# Editing a minibinder against SlyX

The target is SlyX from Rhodobacterales, possibly a single domain of it: MDERIEAAEVQIAHLVRSVEDLSEVVARQAGEIAQLRRRVEMLLEREAEREADGVALIADQRPPHY

The starting binder has 92 residues: SQRELVYEIVKKFIDALYDSGKLLLDNAASDDEVEDLFDFGEKLIKLTQKEAKDIMREFADDDEAEDIIDDIDDRFDDLFDDLDDKLDDLVN

Predicted starting complex, target first:
């Protein structure tokens, strides 16, 4: 009867807490990943600048024309 | 009904997946990484659907329970459509 359905619906409602908790974890971890990606991108930009500067220094050592 | 709370929170979870996917793309994530995120989300939503139906069958096994199980499937079909639309919006 309706009491069985009500009991089932109460148990189903426990899923709300689990989904809510996981939703919060997903949002937090995406933010952390985005922050880490920004840091990595900054490091890669600095490394690319060092490599470009190194190539420029080597090119300046080229012998003169003729 | 208490089931309406489940549908509402799953819809909010889908919104969180969308917001997270957009944040990741804005920060140099690939389309594949966003697709993996949505694949994880889809599996969670499928498990939530399965658990809700299994609980209903555990406590009731008559025509009224089967009508409710059909409603769960119909509501989750709408949620999966929403998930698919949001993924398509992010990765085209």
């Amino acid at each position: 009867m309706d009491e069985r359905i009500e009991a089932a619906e109460v148990q189903i409602a426990h899923l709300v807490r689990s989904v809510e908790d996981l939703s919060e974890v997903v949002a937090r971890q995406a933010g952390e990943i985005a922050q880490l990606r920004r840091r990595v991108e900054m490091l890669l930009e600095r490394e690319a600048e060092r490599e470009a500067d190194g190539v420029a220094l080597i090119a300046d050592q080229r012998p003169p024309h003729y | 009904s208490q089931r309406e709370l489940v549908y509402e929170i799953v819809k909010k979870f889908i919104d969180a997946l969308y917001d997270s996917g957009k944040l990741l793309l804005d920060n140099a994530a690939s389309d594949d990484e966003v697709e993996d995120l949505f694949d994880f989300g889809e599996k969670l939503i499928k498990l939530t659907q399965k658990e809700a139906k299994d609980i209903m069958r555990e406590f009731a096994d008559d025509d009224e329970a089967e009508d409710i199980i059909d409603d769960i499937d119909d509501r989750f079909d709408d949620l999966f459509d929403d998930l698919d639309d949001k993924l398509d919006d992010l990765v085209n």

The site runs along a helical stretch of the target. Its nonpolar residues include I5, A8, I12, L15, V16, V19, L22, I33 and A34, bordered by the charged R4, E9, E20, R37 and R38. The binder lays its first two helices along this surface, while its third reaches the target's N-terminal end. However plausible they look, all structures and binding effects here are computed rather than measured.

## Trial 1: A60L

What does a larger nonpolar side chain do in the loop after binder helix 2?

A60L is predicted to boost binding and is carried forward. The alanine rests against target R4, whereas leucine only grazes R4 and I5. Elsewhere, binder Q2 and L5 gain contacts with target I12 and V16, respectively, and binder R3 loses its bonds to target E9. The benefit may come from a shift in overall fit, since the local contacts do not explain it.

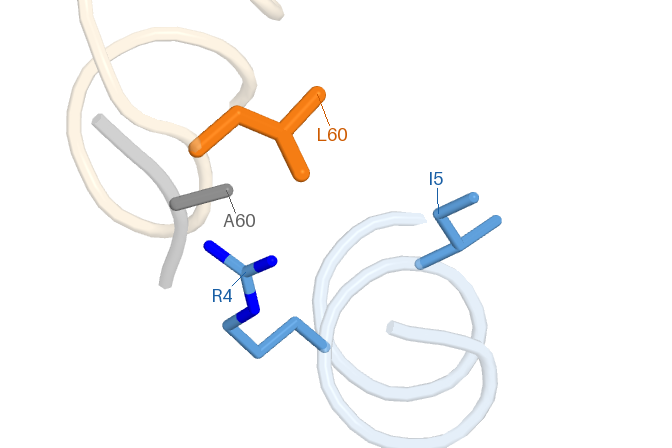
A60L beside target R4 and I5, with the old side chain gray, the new one orange and target residues blue. In every panel, a dashed line is a polar contact in that particular model; the text goes by what most predictions agree on, which may be fewer bonds.

## Trial 2: R3F, A28W and A29D

How do an aromatic ring in helix 1 and a bulkier, acidic loop after it fare together?

The variant ranks lower and is set aside. It has no reliable modelled placement, so its contacts are unknown. Previously, binder A28 makes a backbone hydrogen bond with target R37, which binder A29 brushes. The loop edits may disturb that arrangement, but no edit is isolated here.

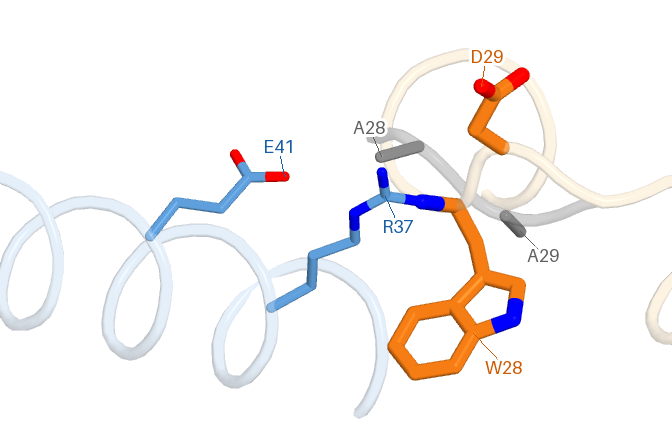
A28W and A29D with target R37 and E41.

## Trial 3: R3Y

Does tyrosine in place of arginine matter near the start of helix 1?

R3Y is predicted to be harmless but brings no gain, so arginine stays. Arginine skims target E9 and I12, while tyrosine settles against I12. Binder V6 moves from target V16 to I12, and binder Q2 and L5 lose contacts, suggesting an even trade.

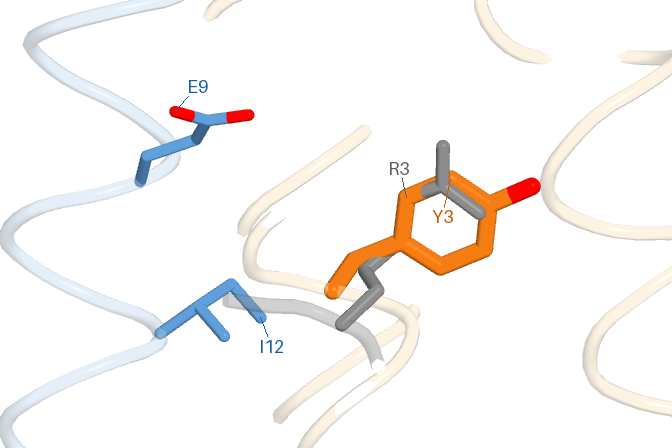
R3Y with target E9 and I12.

## Trial 4: K12E, N27S and F59H

What follows from a reversed charge and a shorter side chain in helix 1, plus a more polar ring in helix 2?

The result is a large predicted loss, with no dependable bound arrangement. In the best design so far, binder K12 has no steady target partner, N27 meets target A34, and F59 covers target A7, A8 and Q11. Histidine may suit that alanine patch poorly, though any of the edits could contribute.

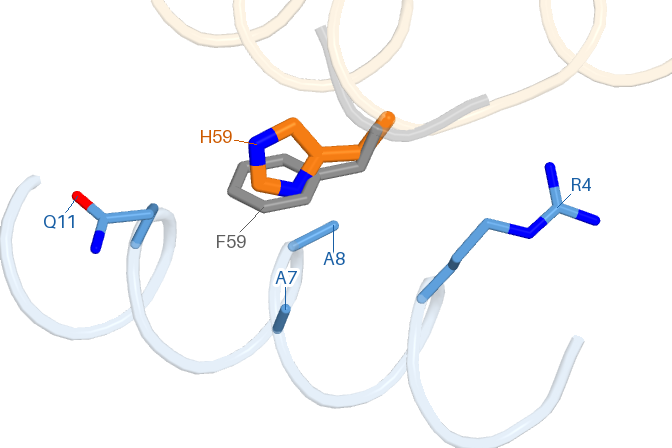
F59H, laid onto the earlier design's pose, with target R4, A7, A8 and Q11.

## Trial 5: I9K

What happens when a nonpolar residue in helix 1 becomes positively charged?

I9K ranks far lower and is dropped. Isoleucine lies against target V16, V19 and E20, while the lysine variant cannot be placed with confidence. Losing the branched side chain's fit against the valines may cost more than this version of the interface can absorb.

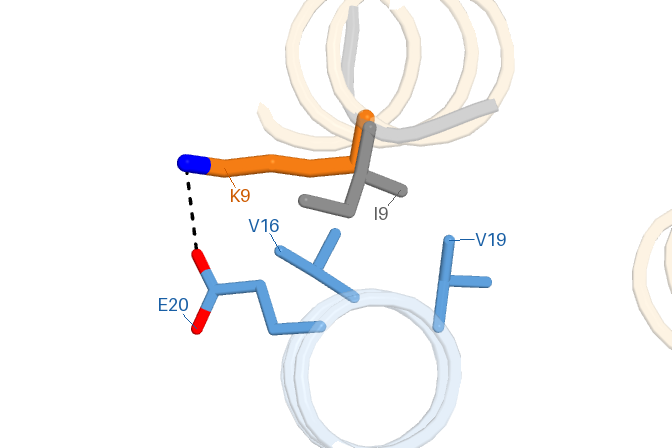
I9K with target V16, V19 and E20.

## Trial 6: M56Y

How does tyrosine compare with methionine in helix 2?

M56Y is computed to be favorable and joins the best design so far. Methionine contacts target I12. Tyrosine keeps that contact, reaches target A8 and forms a hydrogen bond with E9. Its ring and hydroxyl appear well matched to a nonpolar patch with a charged edge. Binder I55 also gains contact with target L15, and binder L60 with target I5.

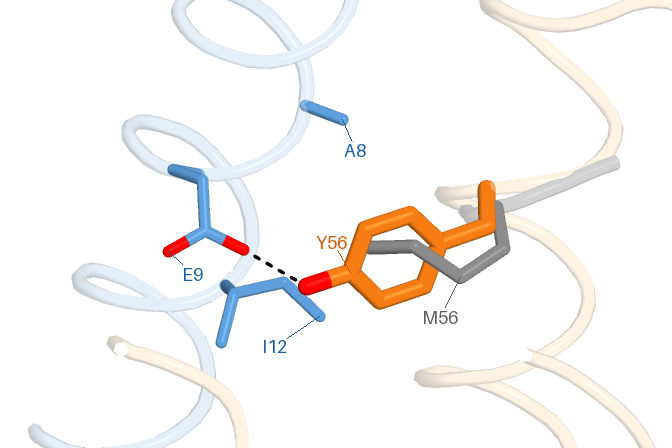
M56Y with target A8, E9 and I12.

## Trial 7: L44N

What is the effect of exchanging a helix 2 leucine for a polar amide?

L44N ranks higher and is kept. Leucine hardly reaches target L22, but asparagine sits against it. Binder F13 shifts from target V26 to V19 and L22, and binder A16 meets target S23, although binder I55 loses target L15. Asparagine is not an obvious partner for leucine, so the predicted gain may reflect this wider repacking.

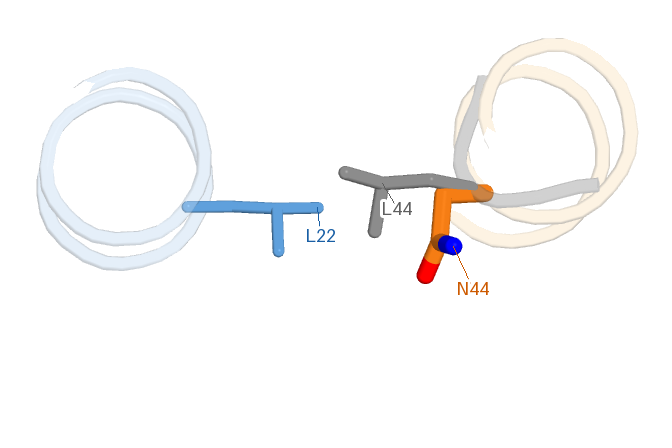
L44N with target L22.

## Trial 8: I9K

How does lysine at position 9 fare with Y56 and N44 in the binder?

This time I9K ranks about level, and isoleucine stays. Lysine preserves the contacts with target V16, V19 and E20 and adds a salt bridge to E20. Binder V10 gains target V19, while binder V6, F13 and T48 lose contacts with the target's valines. The contrast with trial 5 suggests that the intervening edits let the interface accommodate lysine.

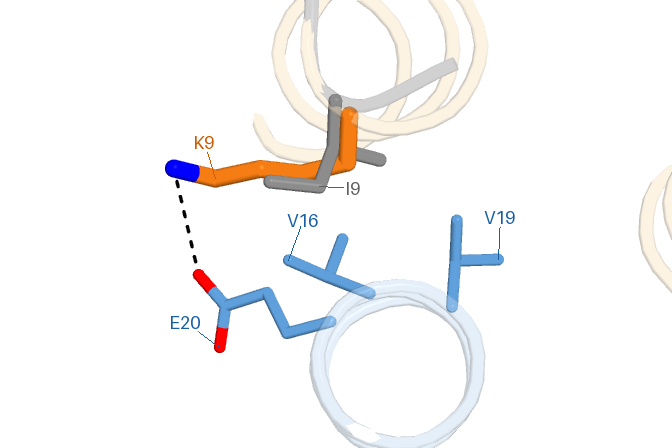
I9K with target V16, V19 and E20.

## Trial 9: Q2L, A16Q and N27M

What if helix 1 trades the amides at its ends for nonpolar groups and gains an amide midway?

Together these edits are predicted to diminish binding sharply, and no trustworthy pose emerges. Beforehand, binder Q2 has a backbone hydrogen bond with target E9, A16 fits against target S23, and N27 hydrogen-bonds to target R38. Methionine cannot reproduce that last bond, and glutamine might crowd S23, but the effects cannot be separated.

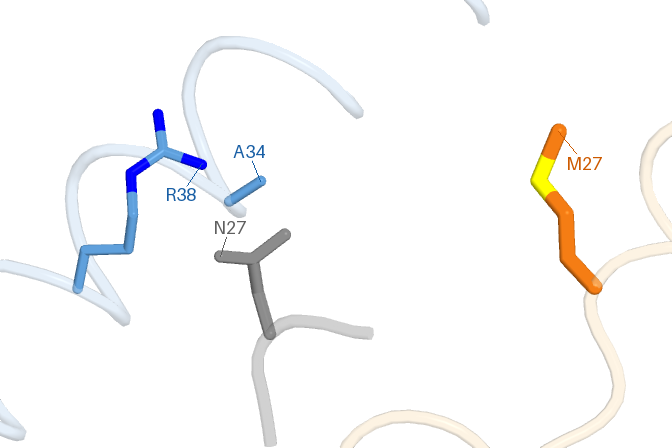
N27M, laid onto the earlier design's pose, with target A34 and R38.

## Trial 10: E51L

How does the design respond when a helix 2 glutamate becomes leucine?

E51L is computed to be strongly unfavorable. Glutamate lies against target L15, yet leucine finds no stable target contact. A nonpolar neighbor evidently does not guarantee that a nonpolar replacement fits. This position may favor a polar group at the edge of the interface.

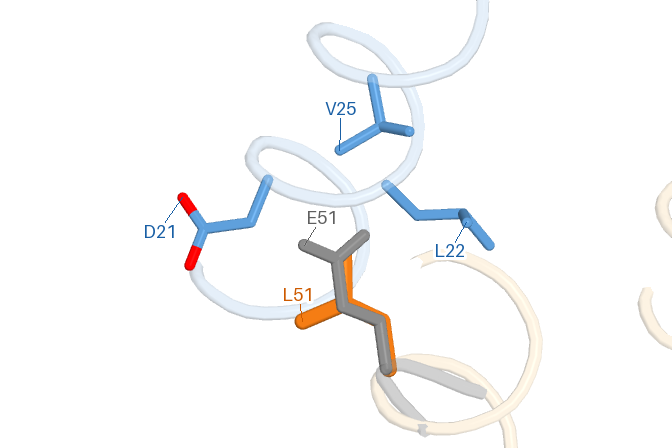
E51L, with the old binder laid onto the new pose, beside target D21, L22 and V25.

## Trial 11: A52H

What comes of putting histidine in place of a helix 2 alanine?

A52H brings a large predicted loss. Alanine lightly touches target I12 and L15, and with histidine the binder's placement becomes uncertain. A rigid, polar ring may be hard to fit beside those nonpolar side chains.

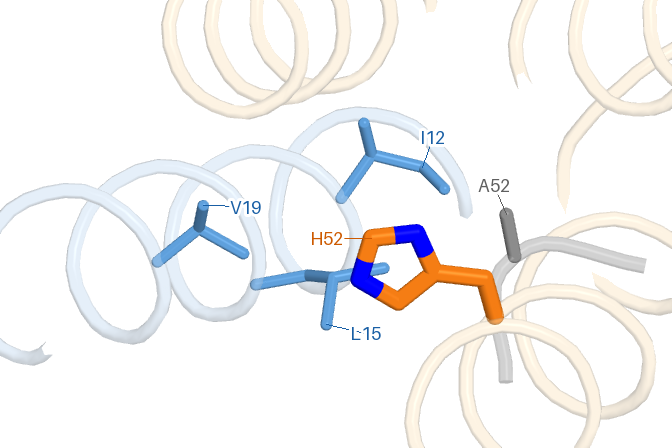
A52H, laid onto the earlier design's pose, with target I12, L15 and V19.

## Trial 12: R3H, F13Y and E51H

Where do two histidines and an added hydroxyl, spread over helices 1 and 2, leave the design?

The ranking is essentially unchanged, and none of the edits is kept. Binder H3 grazes target I12, Y13 retains phenylalanine's contacts with target V19, L22 and S23, and H51 stays against target L15 as glutamate does. Largely preserved packing may explain the tolerance, with contacts both gained and lost elsewhere in helix 1.

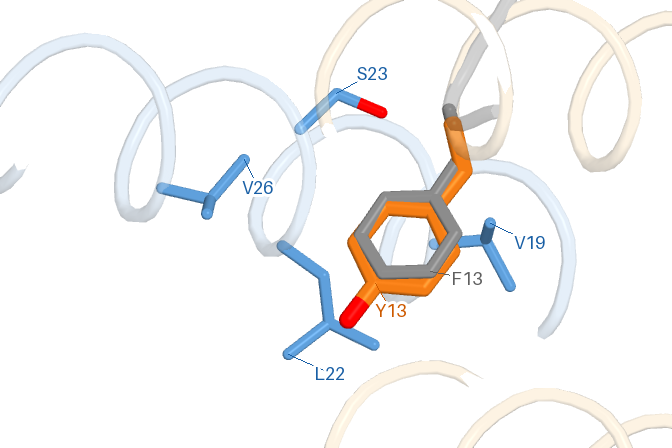
F13Y with target V19, L22, S23 and V26.

## Trial 13: A29E

What does a negative charge alone do in the loop after helix 1?

A29E is predicted to be very harmful. Alanine just reaches target R37, so a salt bridge might seem possible, but the variant has no reliable bound geometry. The contacts do not explain why. Trial 2 also places an acid here and ranks lower, hinting that the loop tolerates one poorly.

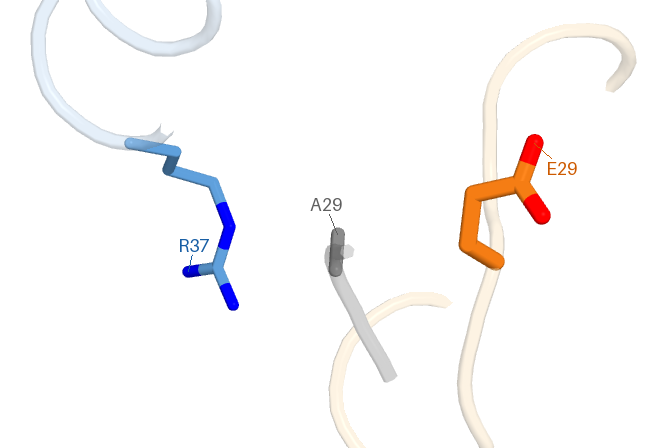
A29E, laid onto the earlier design's pose, with target R37.

## Trial 14: N27V

How does valine compare with asparagine at the end of helix 1?

N27V ranks far lower, with no convincing placement on the target. Asparagine touches target A34 and hydrogen-bonds to R38, which valine's side chain cannot do. The serine and methionine variants also rank far lower, albeit alongside other edits, so the amide's particular shape and polarity may matter.

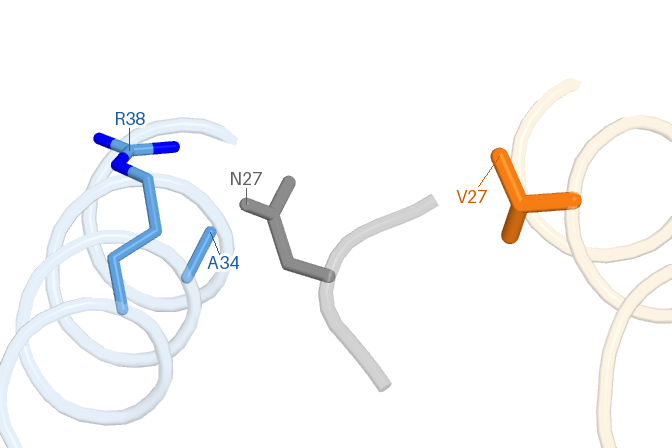
N27V, laid onto the earlier design's pose, with target A34 and R38.

## Trial 15: V6L, I9K and A28G

What results from combining leucine and lysine in helix 1 with glycine in the following loop?

The combination is predicted to be helpful, and all three edits are carried forward. Binder V6 contacts target V16, whereas the longer L6 spans I12, L15 and V16. K9 gives up isoleucine's contacts with the target's valines but forms a salt bridge with E20, and G28 keeps the backbone bond to target R37. Binder V10 takes over target V19 from F13 and T48. Leucine's reach plausibly contributes, though no edit can be credited alone.

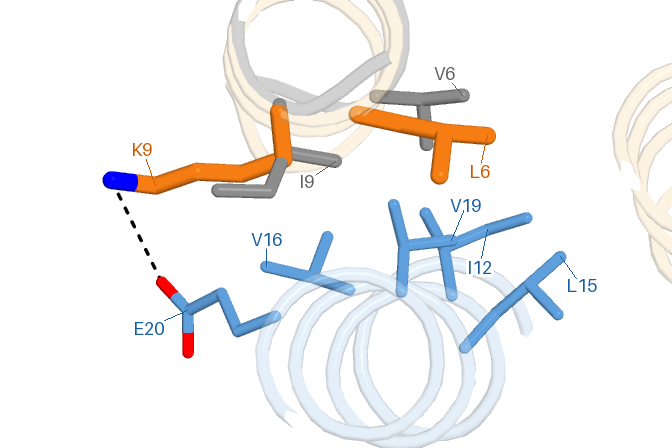
I9K and V6L with target I12, L15, V16, V19 and E20.

## Trial 16: A52M

How does a long, flexible side chain fare at position 52 in helix 2?

A52M is computed to be neutral, so alanine stays. Methionine turns a glancing contact with target I12 into closer packing, while other contacts come and go. Compared with histidine in trial 11, this suggests that flexibility or polarity matters more than size, although the surrounding design also differs.

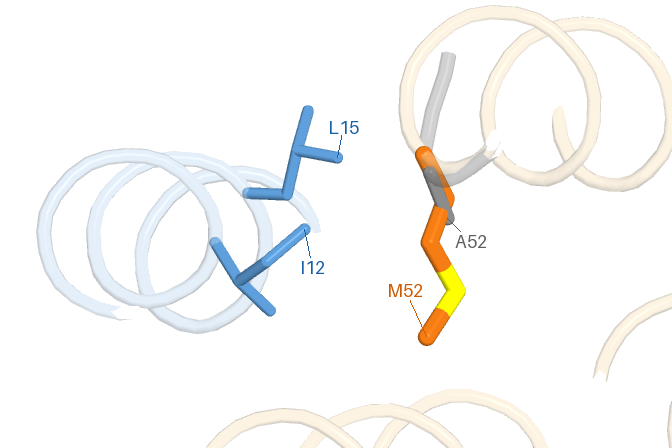
A52M with target I12 and L15.

## Trial 17: Q2K

Does a positive charge at the start of helix 1 make a difference?

Q2K leaves predicted binding about the same and is not adopted. Like glutamine, lysine contacts target E9, I12 and A13 and has a backbone hydrogen bond with E9. No salt bridge appears, so the charge seems to add little.

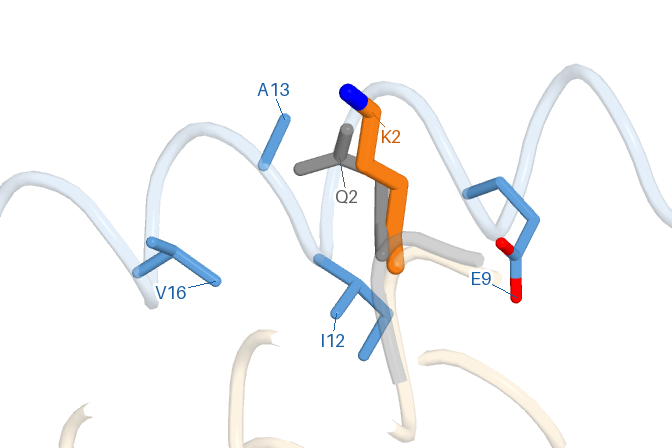
Q2K with target E9, I12, A13 and V16.

## Trial 18: L24F

What changes when a leucine late in helix 1 becomes aromatic?

L24F ranks alongside the best design so far, which keeps its leucine. Both side chains rest on target A30 and I33, so the ring finds no new partner. The backbone hydrogen bond between binder G28 and target R37 is lost without an evident net cost.

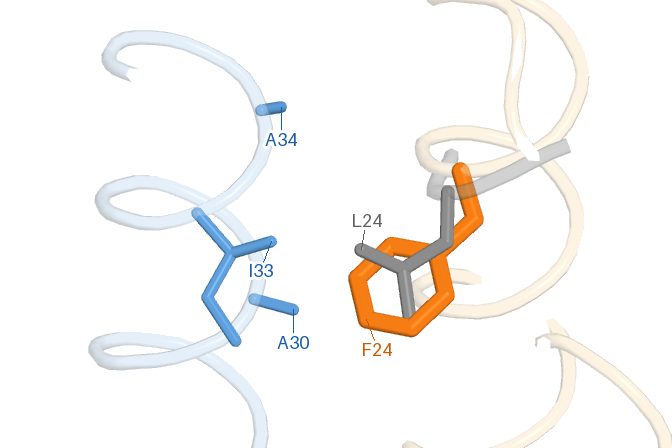
L24F with target A30, I33 and A34.

## The final design

The best design overall comes from trial 15 and carries V6L, I9K, A28G, L44N, M56Y and A60L. It ranks far higher than the start, and its interface is predicted with confidence.

Its sequence is: SQRELLYEKVKKFIDALYDSGKLLLDNGASDDEVEDLFDFGEKNIKLTQKEAKDIYREFLDDDEAEDIIDDIDDRFDDLFDDLDDKLDDLVN

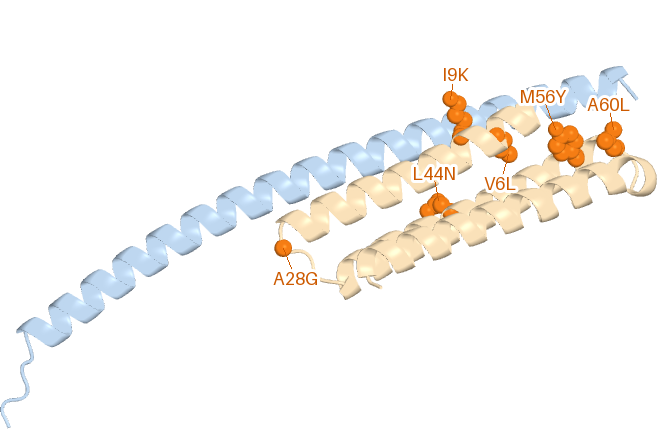
The final complex, with the target pale blue, the binder pale orange and side chains that differ from the start as orange spheres.

## What this target wants from a binder

The predictions favor nonpolar coverage along the target helix. Binder L5, L6, V10 and I55 cover the stretch from target A8 to V19, F59 and L60 cover the N-terminal end, F13 and F40 meet target L22, and L23 and L24 cover target A30 to A34.

Polar groups are favored at particular places: tyrosine at binder position 56 to pack and bond with target E9, asparagine at 27 to bond with target R38, and asparagine over leucine at 44. Lysine at 9 can pair with target E20, but its predicted effect depends on the rest of the design.

The predictions also favor small residues at binder positions 28 and 29, near target R37. They argue against replacing binder N27, or introducing an acid at 29, leucine at 51 or histidine at 52. Tyrosine at 3, phenylalanine at 24 and methionine at 52 are tolerated but bring no predicted gain.